# Nanobody design against a DUF86 domain-containing protein

This site on a DUF86 domain-containing protein from Chloroflexota poses a problem of mixed chemistry. Its largely helical surface sets prolines, methionines and other nonpolar side chains among amides and charged groups, so a binder must cover the greasy parts without leaving their polar neighbours short of water or hydrogen-bond partners. All structures and outcomes described here are computed rather than measured.

Target sequence: MPGRDWRFRLDHIVEAIDYILGYTQGLTFEQFCQNSMAVHATIHNFEIVGEAARNVPQALKDQHPEVPWQDMIDMRNVVAHHYFGIELTIIWRTIQNNLPPLAIQIRDILDSHDDV

Starting nanobody: QVQLQESGGGLVQAGGSLRLSCAASGTISNFFLSGWYRQAPGKERELVAGITKGGSTAYADSVKSRFTISRDNAKNTVYLQMNSLKPEDTAVYYCAALSFLDIDEDYWGQGTQVTVSS

Modelled complex:
Amino acid sequence: MPGRDWRFRLDHIVEAIDYILGYTQGLTFEQFCQNSMAVHATIHNFEIVGEAARNVPQALKDQHPEVPWQDMIDMRNVVAHHYFGIELTIIWRTIQNNLPPLAIQIRDILDSHDDV
Amino acid sequence: QVQLQESGGGLVQAGGSLRLSCAASGTISNFFLSGWYRQAPGKERELVAGITKGGSTAYADSVKSRFTISRDNAKNTVYLQMNSLKPEDTAVYYCAALSFLDIDEDYWGQGTQVTVSS
């Protein structure tokens, strides 16, 4: 894979996930829904994840089909229409259940690709 | 549709060990995440340990080094080895097989009680 620009895309994904986890630390779902700053900051970082995932080279995605690249991109559609509680439920569930393991998975990819 | 059945919970003294098993009625290795969540009274459900589709493992900080998750794909079974148990590990433990976005493809077991006495 030529160049190293894909690494900063993965770094951006991890950084955005870390921000989301920080914004939601210690909240209940009800507290999250009532905290518009946390909701909007979370939505912004999901958009960063989706944009970074969209820009990951296809060659790297082909090497890692276990990563939900398309779902990460598609999350932008969920957050772009965050006008009812249904979308906040999907957002919250993804934060609580799936973001910590995703961050580890992406870090493992970064660690497994030695650049000399 | 996947059905998940937990077993191996119970009462144990602090410092003891338990092994939880989760038998699935279908292939669980294709889910984004399969693993264990727990919920203590008055608290939200939290991730304990999970295995991603690619084999990466994730652990809650509170259980790191004490708990080990493993998966047997041939048996469609996920295991949680819990060592050095503490009273704060007392909770209902749920097996889960989760998609990344599609909440309708999330499957949860009924839960198994783990109680750690001092």

Numbering runs sequentially along each chain and follows no antibody scheme. Initially, the binder's CDR3 loop spans the target from Asp71 and Met75 to Arg93 and Asn98, CDR1 lies over target Pro101, and CDR2 reaches target Glu66 and Asp108. Each trial is compared with the working design, the best one up to that point.

## Trial 1: K53R

K53R in CDR2 probably ranks worse, so the lysine stays. Binder Lys53 rests against target Glu66, and arginine keeps that contact while adding a hydrogen bond to the Glu66 backbone. Either positive side chain suits an acidic neighbour, and the contacts do not explain the apparent decline.

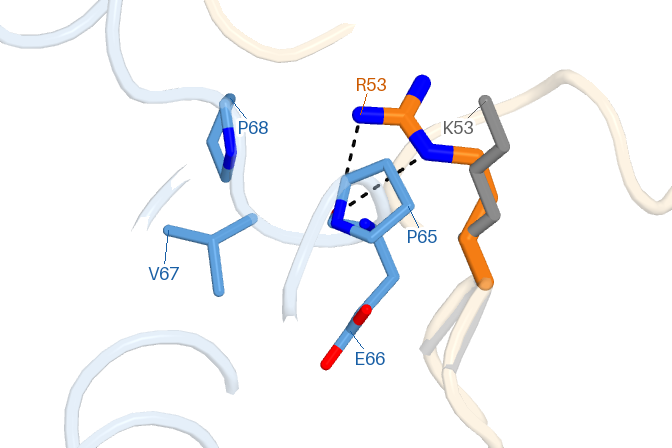
K53R beside target Pro65, Glu66 and Pro68, with the old side chain in gray, the new one in orange and target residues in blue. Throughout, dashed lines are the polar contacts of just the one model drawn; only those that persist from model to model count as bonds in the text.

## Trial 2: L98G

L98G in CDR3 is predicted to be severely damaging. Binder Leu98 lies against target Asn97, whereas the glycine variant cannot be placed reliably on the target. Glycine removes the side chain and frees the backbone, so lost packing and a looser loop may both contribute.

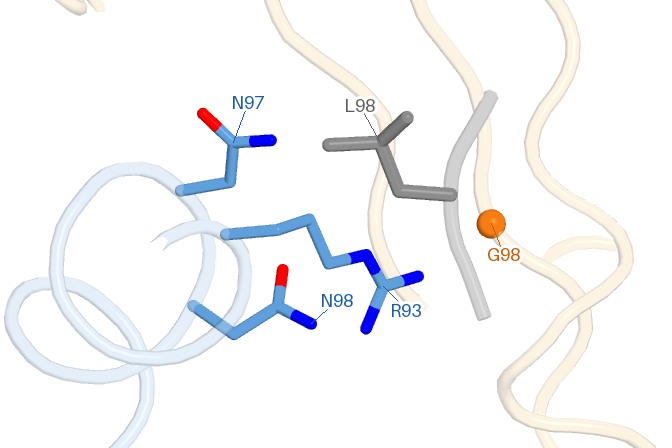
L98G laid onto the earlier design's pose, near target Arg93, Asn97 and Asn98.

## Trial 3: L101V

With L101V in CDR3, the nanobody is a far poorer predicted binder. Its Leu101 touches target Asp71, Asp74 and Met75, but no dependable complex emerges with valine. Although still nonpolar, valine is shorter and branches nearer the backbone, so it may fail to reach the methionine.

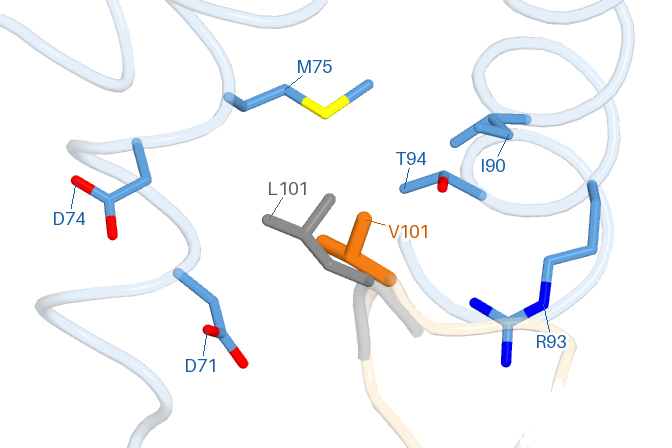
L101V with target Asp71, Asp74 and Met75.

## Trial 4: F100I

F100I in CDR3 ranks far worse. Binder Phe100 sits among target Pro68, Asp71, Met72, Thr94, Asn98 and Leu102, while its backbone hydrogen-bonds to target Arg93 and Asn98. With isoleucine, the binding arrangement becomes uncertain. A smaller, branched side chain presumably cannot fill the space that the flat ring occupies.

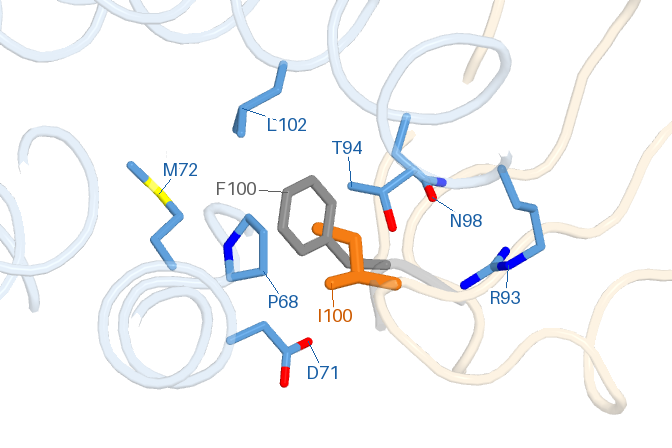
F100I among target Pro68, Met72, Asn98 and Leu102.

## Trial 5: L33A

The CDR1 mutation L33A gives a design predicted to bind much worse. Binder Leu33 meets the nonpolar ring of target Pro101, and the alanine variant has no well-defined position on the target. A methyl group likely leaves a gap in the cluster of binder side chains around this proline.

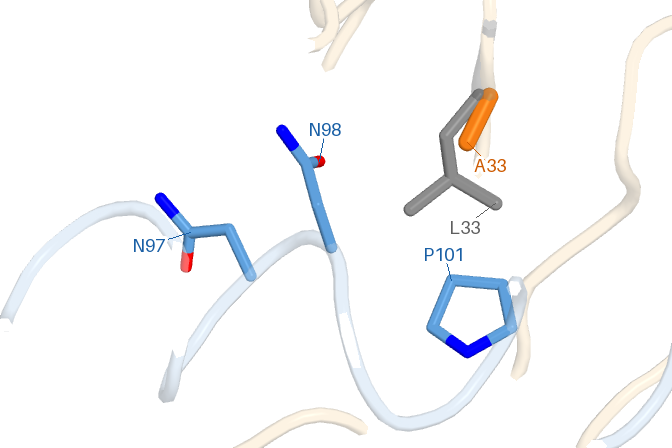
L33A near target Asn97, Asn98 and Pro101.

## Trial 6: L101Q

L101Q ranks far worse than the working design. The binder leucine's contacts with target Asp71, Asp74 and Met75 give way to an unresolved interface. Glutamine has the length that valine lacks but ends in a polar amide. Together, these mutations suggest that this CDR3 position needs both reach and nonpolar character, despite the nearby acids.

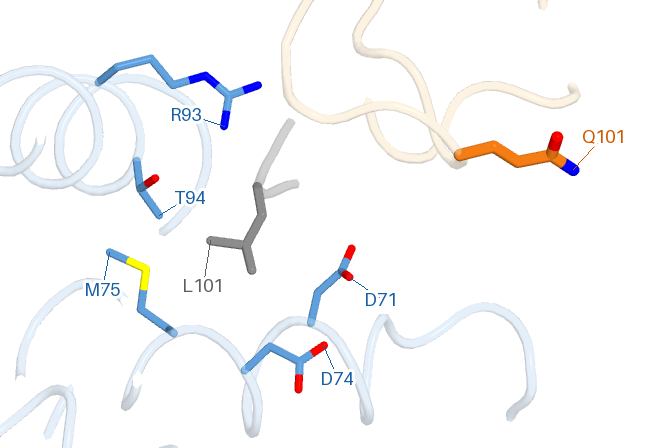
L101Q superimposed on the earlier design's pose, with target Asp71, Asp74 and Met75.

## Trial 7: F100Y

F100Y is predicted to be highly damaging. Tyrosine preserves the CDR3 ring that fits against target Pro68, Met72 and Leu102, yet it yields no trustworthy complex. The added hydroxyl may lack room or a hydrogen-bond partner. Alongside F100I, this points to a close match between the site and phenylalanine.

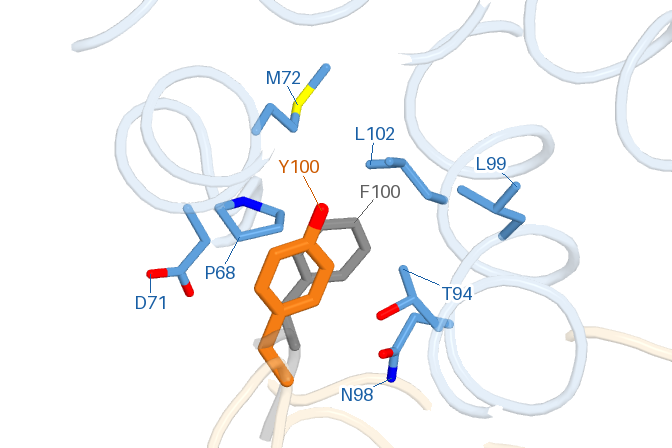
F100Y among target Pro68, Met72, Leu99 and Leu102.

## Trial 8: D106W

D106W, late in CDR3, makes a much poorer predicted binder. Binder Asp106 forms a salt bridge with target Arg93, while the tryptophan variant has no reliable placement. The mutation removes a complementary charge and adds a bulky ring at once, and either could be responsible.

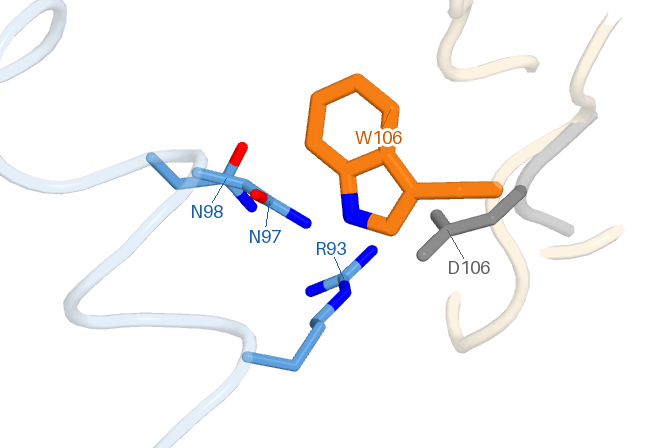
D106W laid onto the earlier design's pose, near target Arg93, Asn97 and Asn98.

## Trial 9: S56E

With S56E in CDR2, the design ranks far worse, and the starting sequence remains the working design. Binder Ser56 touches target Gln105 and hydrogen-bonds to target Asp108. Glutamate leaves the complex poorly defined, plausibly because it replaces a small hydrogen-bond donor with a larger negative group beside another acid.

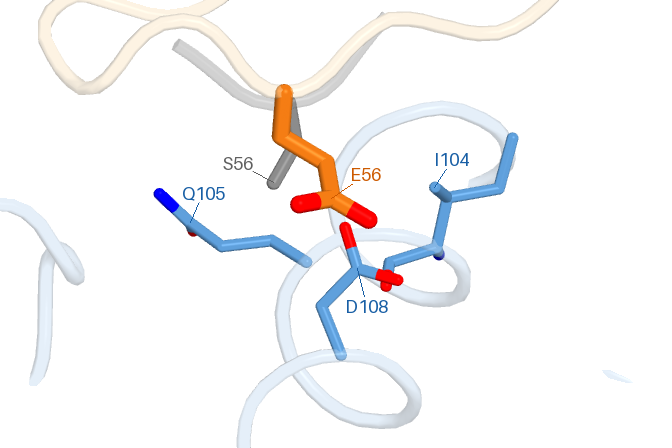
S56E superimposed on the earlier design's pose, with target Ile104, Gln105 and Asp108.

## Trial 10: I103P

I103P in CDR3 is predicted to be advantageous and enters the working design. Binder Ile103 lies against target Arg93, and proline retains that contact while also reaching target Ile90. Its compact nonpolar ring suits the isoleucine, and its restricted backbone may help hold the loop in a suitable shape.

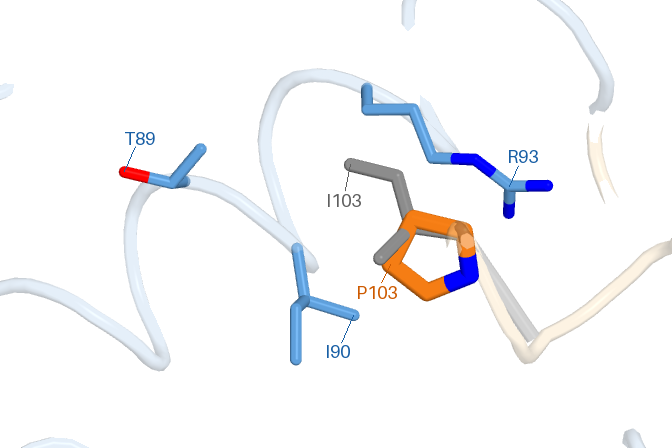
I103P beside target Thr89, Ile90 and Arg93.

## Trial 11: F32W

F32W in CDR1 ranks better and is carried forward with I103P. Like binder Phe32, tryptophan covers target Pro68, Asn98, Pro101 and Leu102. It also extends to target Gln105, and hydrogen bonds appear to that residue and to the target Glu66 backbone. The broader ring, with its NH donor, seems well suited to a nonpolar patch with a polar edge.

Other contacts shift as well. Binder Thr52, Ala58 and Trp108 now touch target Glu66, Ile104 and Asn97, respectively. Binder Lys53 leaves target Glu66, and binder Ser56 parts from target Gln105 and Asp108.

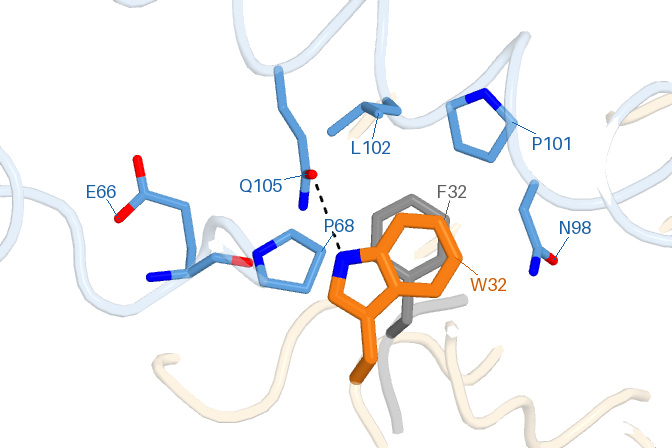
F32W with target Glu66, Pro68, Pro101 and Gln105.

## Trial 12: W32N

The W32N variant is predicted to bind far worse, so tryptophan stays. Binder Trp32 spans the target from Pro68 to Pro101 and Gln105, whereas asparagine produces no convincing bound arrangement. A small amide can still form hydrogen bonds, which suggests that the missing aromatic surface is the main loss.

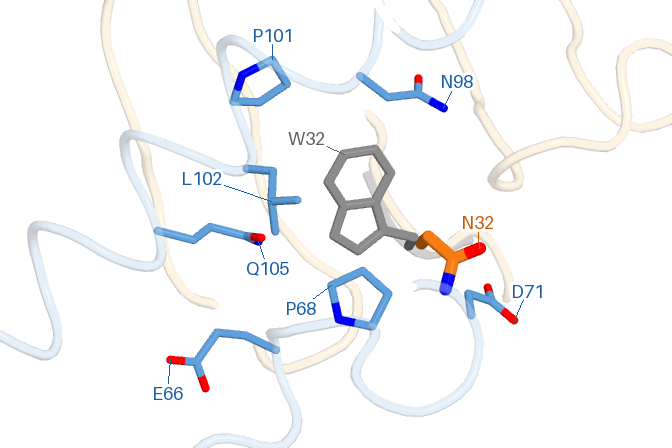
W32N laid onto the earlier design's pose, among target Pro68, Pro101, Leu102 and Gln105.

## Trial 13: S99D

S99D in CDR3 is predicted to be tolerated, ranking about the same, and is not adopted. Binder Ser99 hydrogen-bonds to target Arg93 through its backbone, and aspartate does likewise. The new negative charge sits near target Asp71, and binder Trp32 loses its bond to the target Glu66 backbone, but there is no evident net cost.

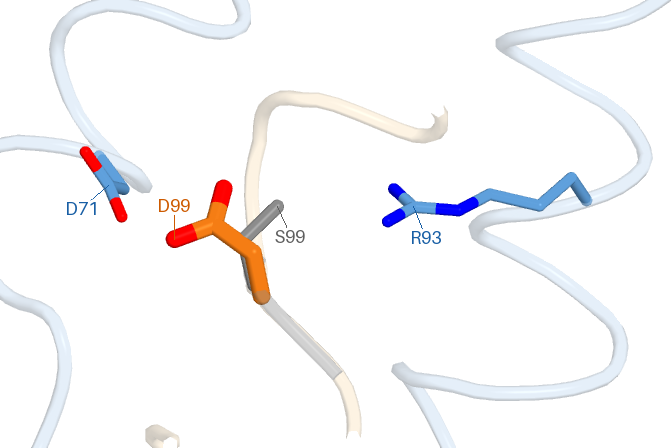
S99D near target Asp71 and Arg93.

## Trial 14: P103Y

P103Y gives a poorer predicted binder, and proline is retained. Tyrosine keeps the contact with target Ile90 and hydrogen-bonds to target Thr94, but gives up the contact with target Arg93. The backbones of binder Ser99 and Phe100 also lose their bonds to that arginine. Binder Phe100 gains target Met75, while binder Trp32 loses its bond to target Glu66. The larger, less constrained residue appears to shift CDR3 at a cost that the new contacts do not repay.

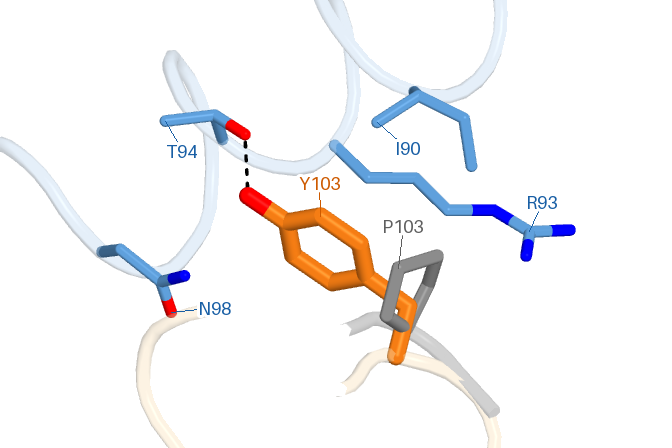
P103Y with target Ile90, Arg93 and Thr94.

## Trial 15: K53R

K53R, now on the F32W/I103P background, ranks about the same and is left out. Here binder Lys53 has no persistent target partner. Arginine hydrogen-bonds to the backbone of target Pro65, while the bond from binder Trp32 to target Glu66 disappears. As in trial 1, a new hydrogen bond at this position brings no predicted gain.

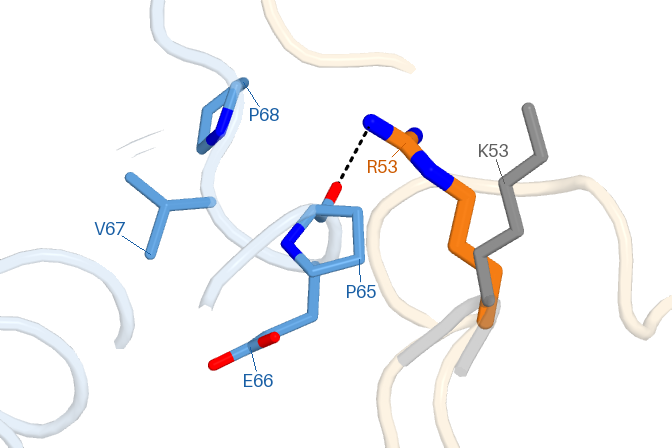
K53R beside target Pro65, Glu66 and Val67.

## Trial 16: A58P

A58P in CDR2 leaves predicted binding essentially unchanged, so alanine stays. Both residues touch target Ile104, suggesting that either small nonpolar side chain serves. Binder Trp32 again loses its bond to the target Glu66 backbone without an evident penalty, so that bond probably contributes little.

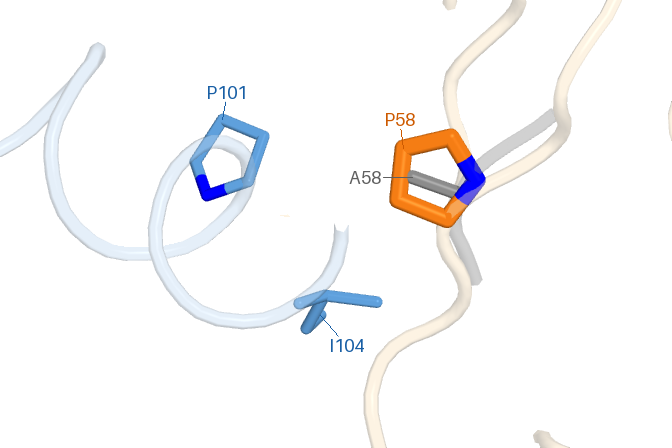
A58P near target Pro101 and Ile104.

## Trial 17: T52F

With T52F in CDR2, the nanobody is predicted to bind better and becomes the working design. Binder Thr52 touches target Glu66, whereas phenylalanine lies against target Pro101 and Gln105. Binder Lys53 returns to target Glu66, and binder Trp32 gives up its bond to that residue and its packing against target Gln105. Aromatic rings pair well with proline rings and flat amides, which may explain the gain.

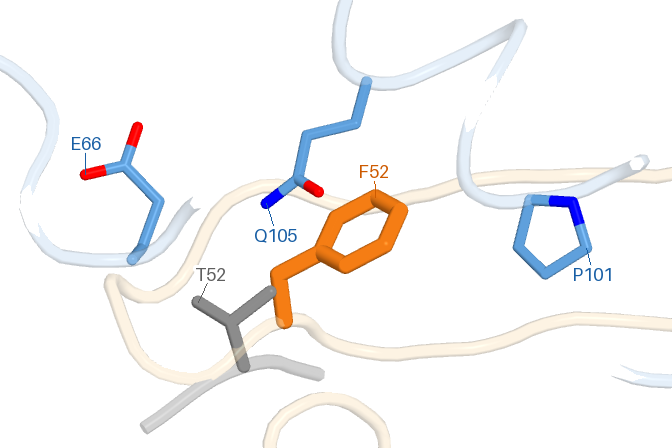
T52F with target Glu66, Pro101 and Gln105.

## Trial 18: F52L

F52L ranks worse, and phenylalanine is kept. Binder Leu52 still reaches target Gln105 but no longer meets target Pro101. Since threonine also misses that proline once binder Trp32 is present, covering it is a likely source of phenylalanine's advantage.

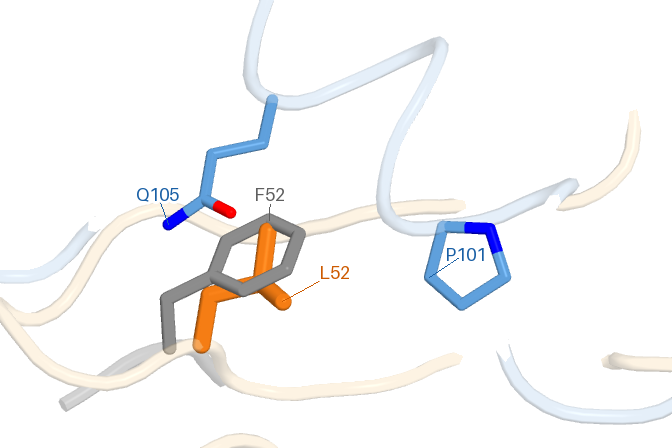
F52L beside target Pro101 and Gln105.

## The final design

The best design overall is F32W/T52F/I103P, which ranks far better than the starting nanobody and has a confidently predicted interface.

Final sequence: QVQLQESGGGLVQAGGSLRLSCAASGTISNFWLSGWYRQAPGKERELVAGIFKGGSTAYADSVKSRFTISRDNAKNTVYLQMNSLKPEDTAVYYCAALSFLDPDEDYWGQGTQVTVSS

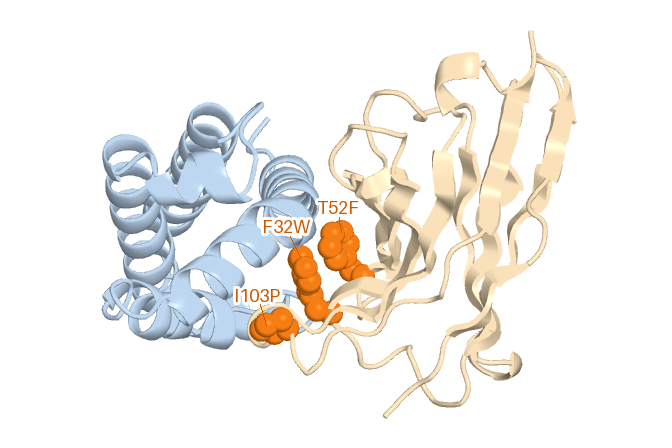
The whole final complex, with the target in pale blue, the binder in pale orange and the F32W/T52F/I103P side chains as orange spheres.

## What this target wants from a binder

The predictions favor broad nonpolar coverage around target Pro68, Pro101 and Leu102. On the binder, that means a large aromatic residue at position 32, preferably tryptophan, which also hydrogen-bonds to target Gln105, along with leucine at 33 and phenylalanine at 52. In the binder framework, Leu47 adjoins target Pro101, while Tyr37 and Trp108 meet target Asn97, although no trial tests these positions.

In CDR3, the predictions favor a close fit of shape. Binder Phe100 occupies the space by target Met72 and Leu102, binder Leu101 reaches target Met75, and binder Pro103 rests against target Ile90 and Arg93. Even conservative mutations at 100 and 101 are predicted to be very damaging. Binder Leu98, Asp106 and Ser56 are also sensible to keep: they are not among the final contacts, but the one mutation tried at each ranks far worse in the starting design.

Binder positions 53, 58 and 99 show some latitude, though no predicted gain. The changes to avoid are shrinking the central nonpolar side chains, putting a hydroxyl on the ring at 100 or an amide at 101, and placing an acid at 56 near target Asp108. Across this site, the predictions reward well-fitted nonpolar contact more consistently than added hydrogen bonds.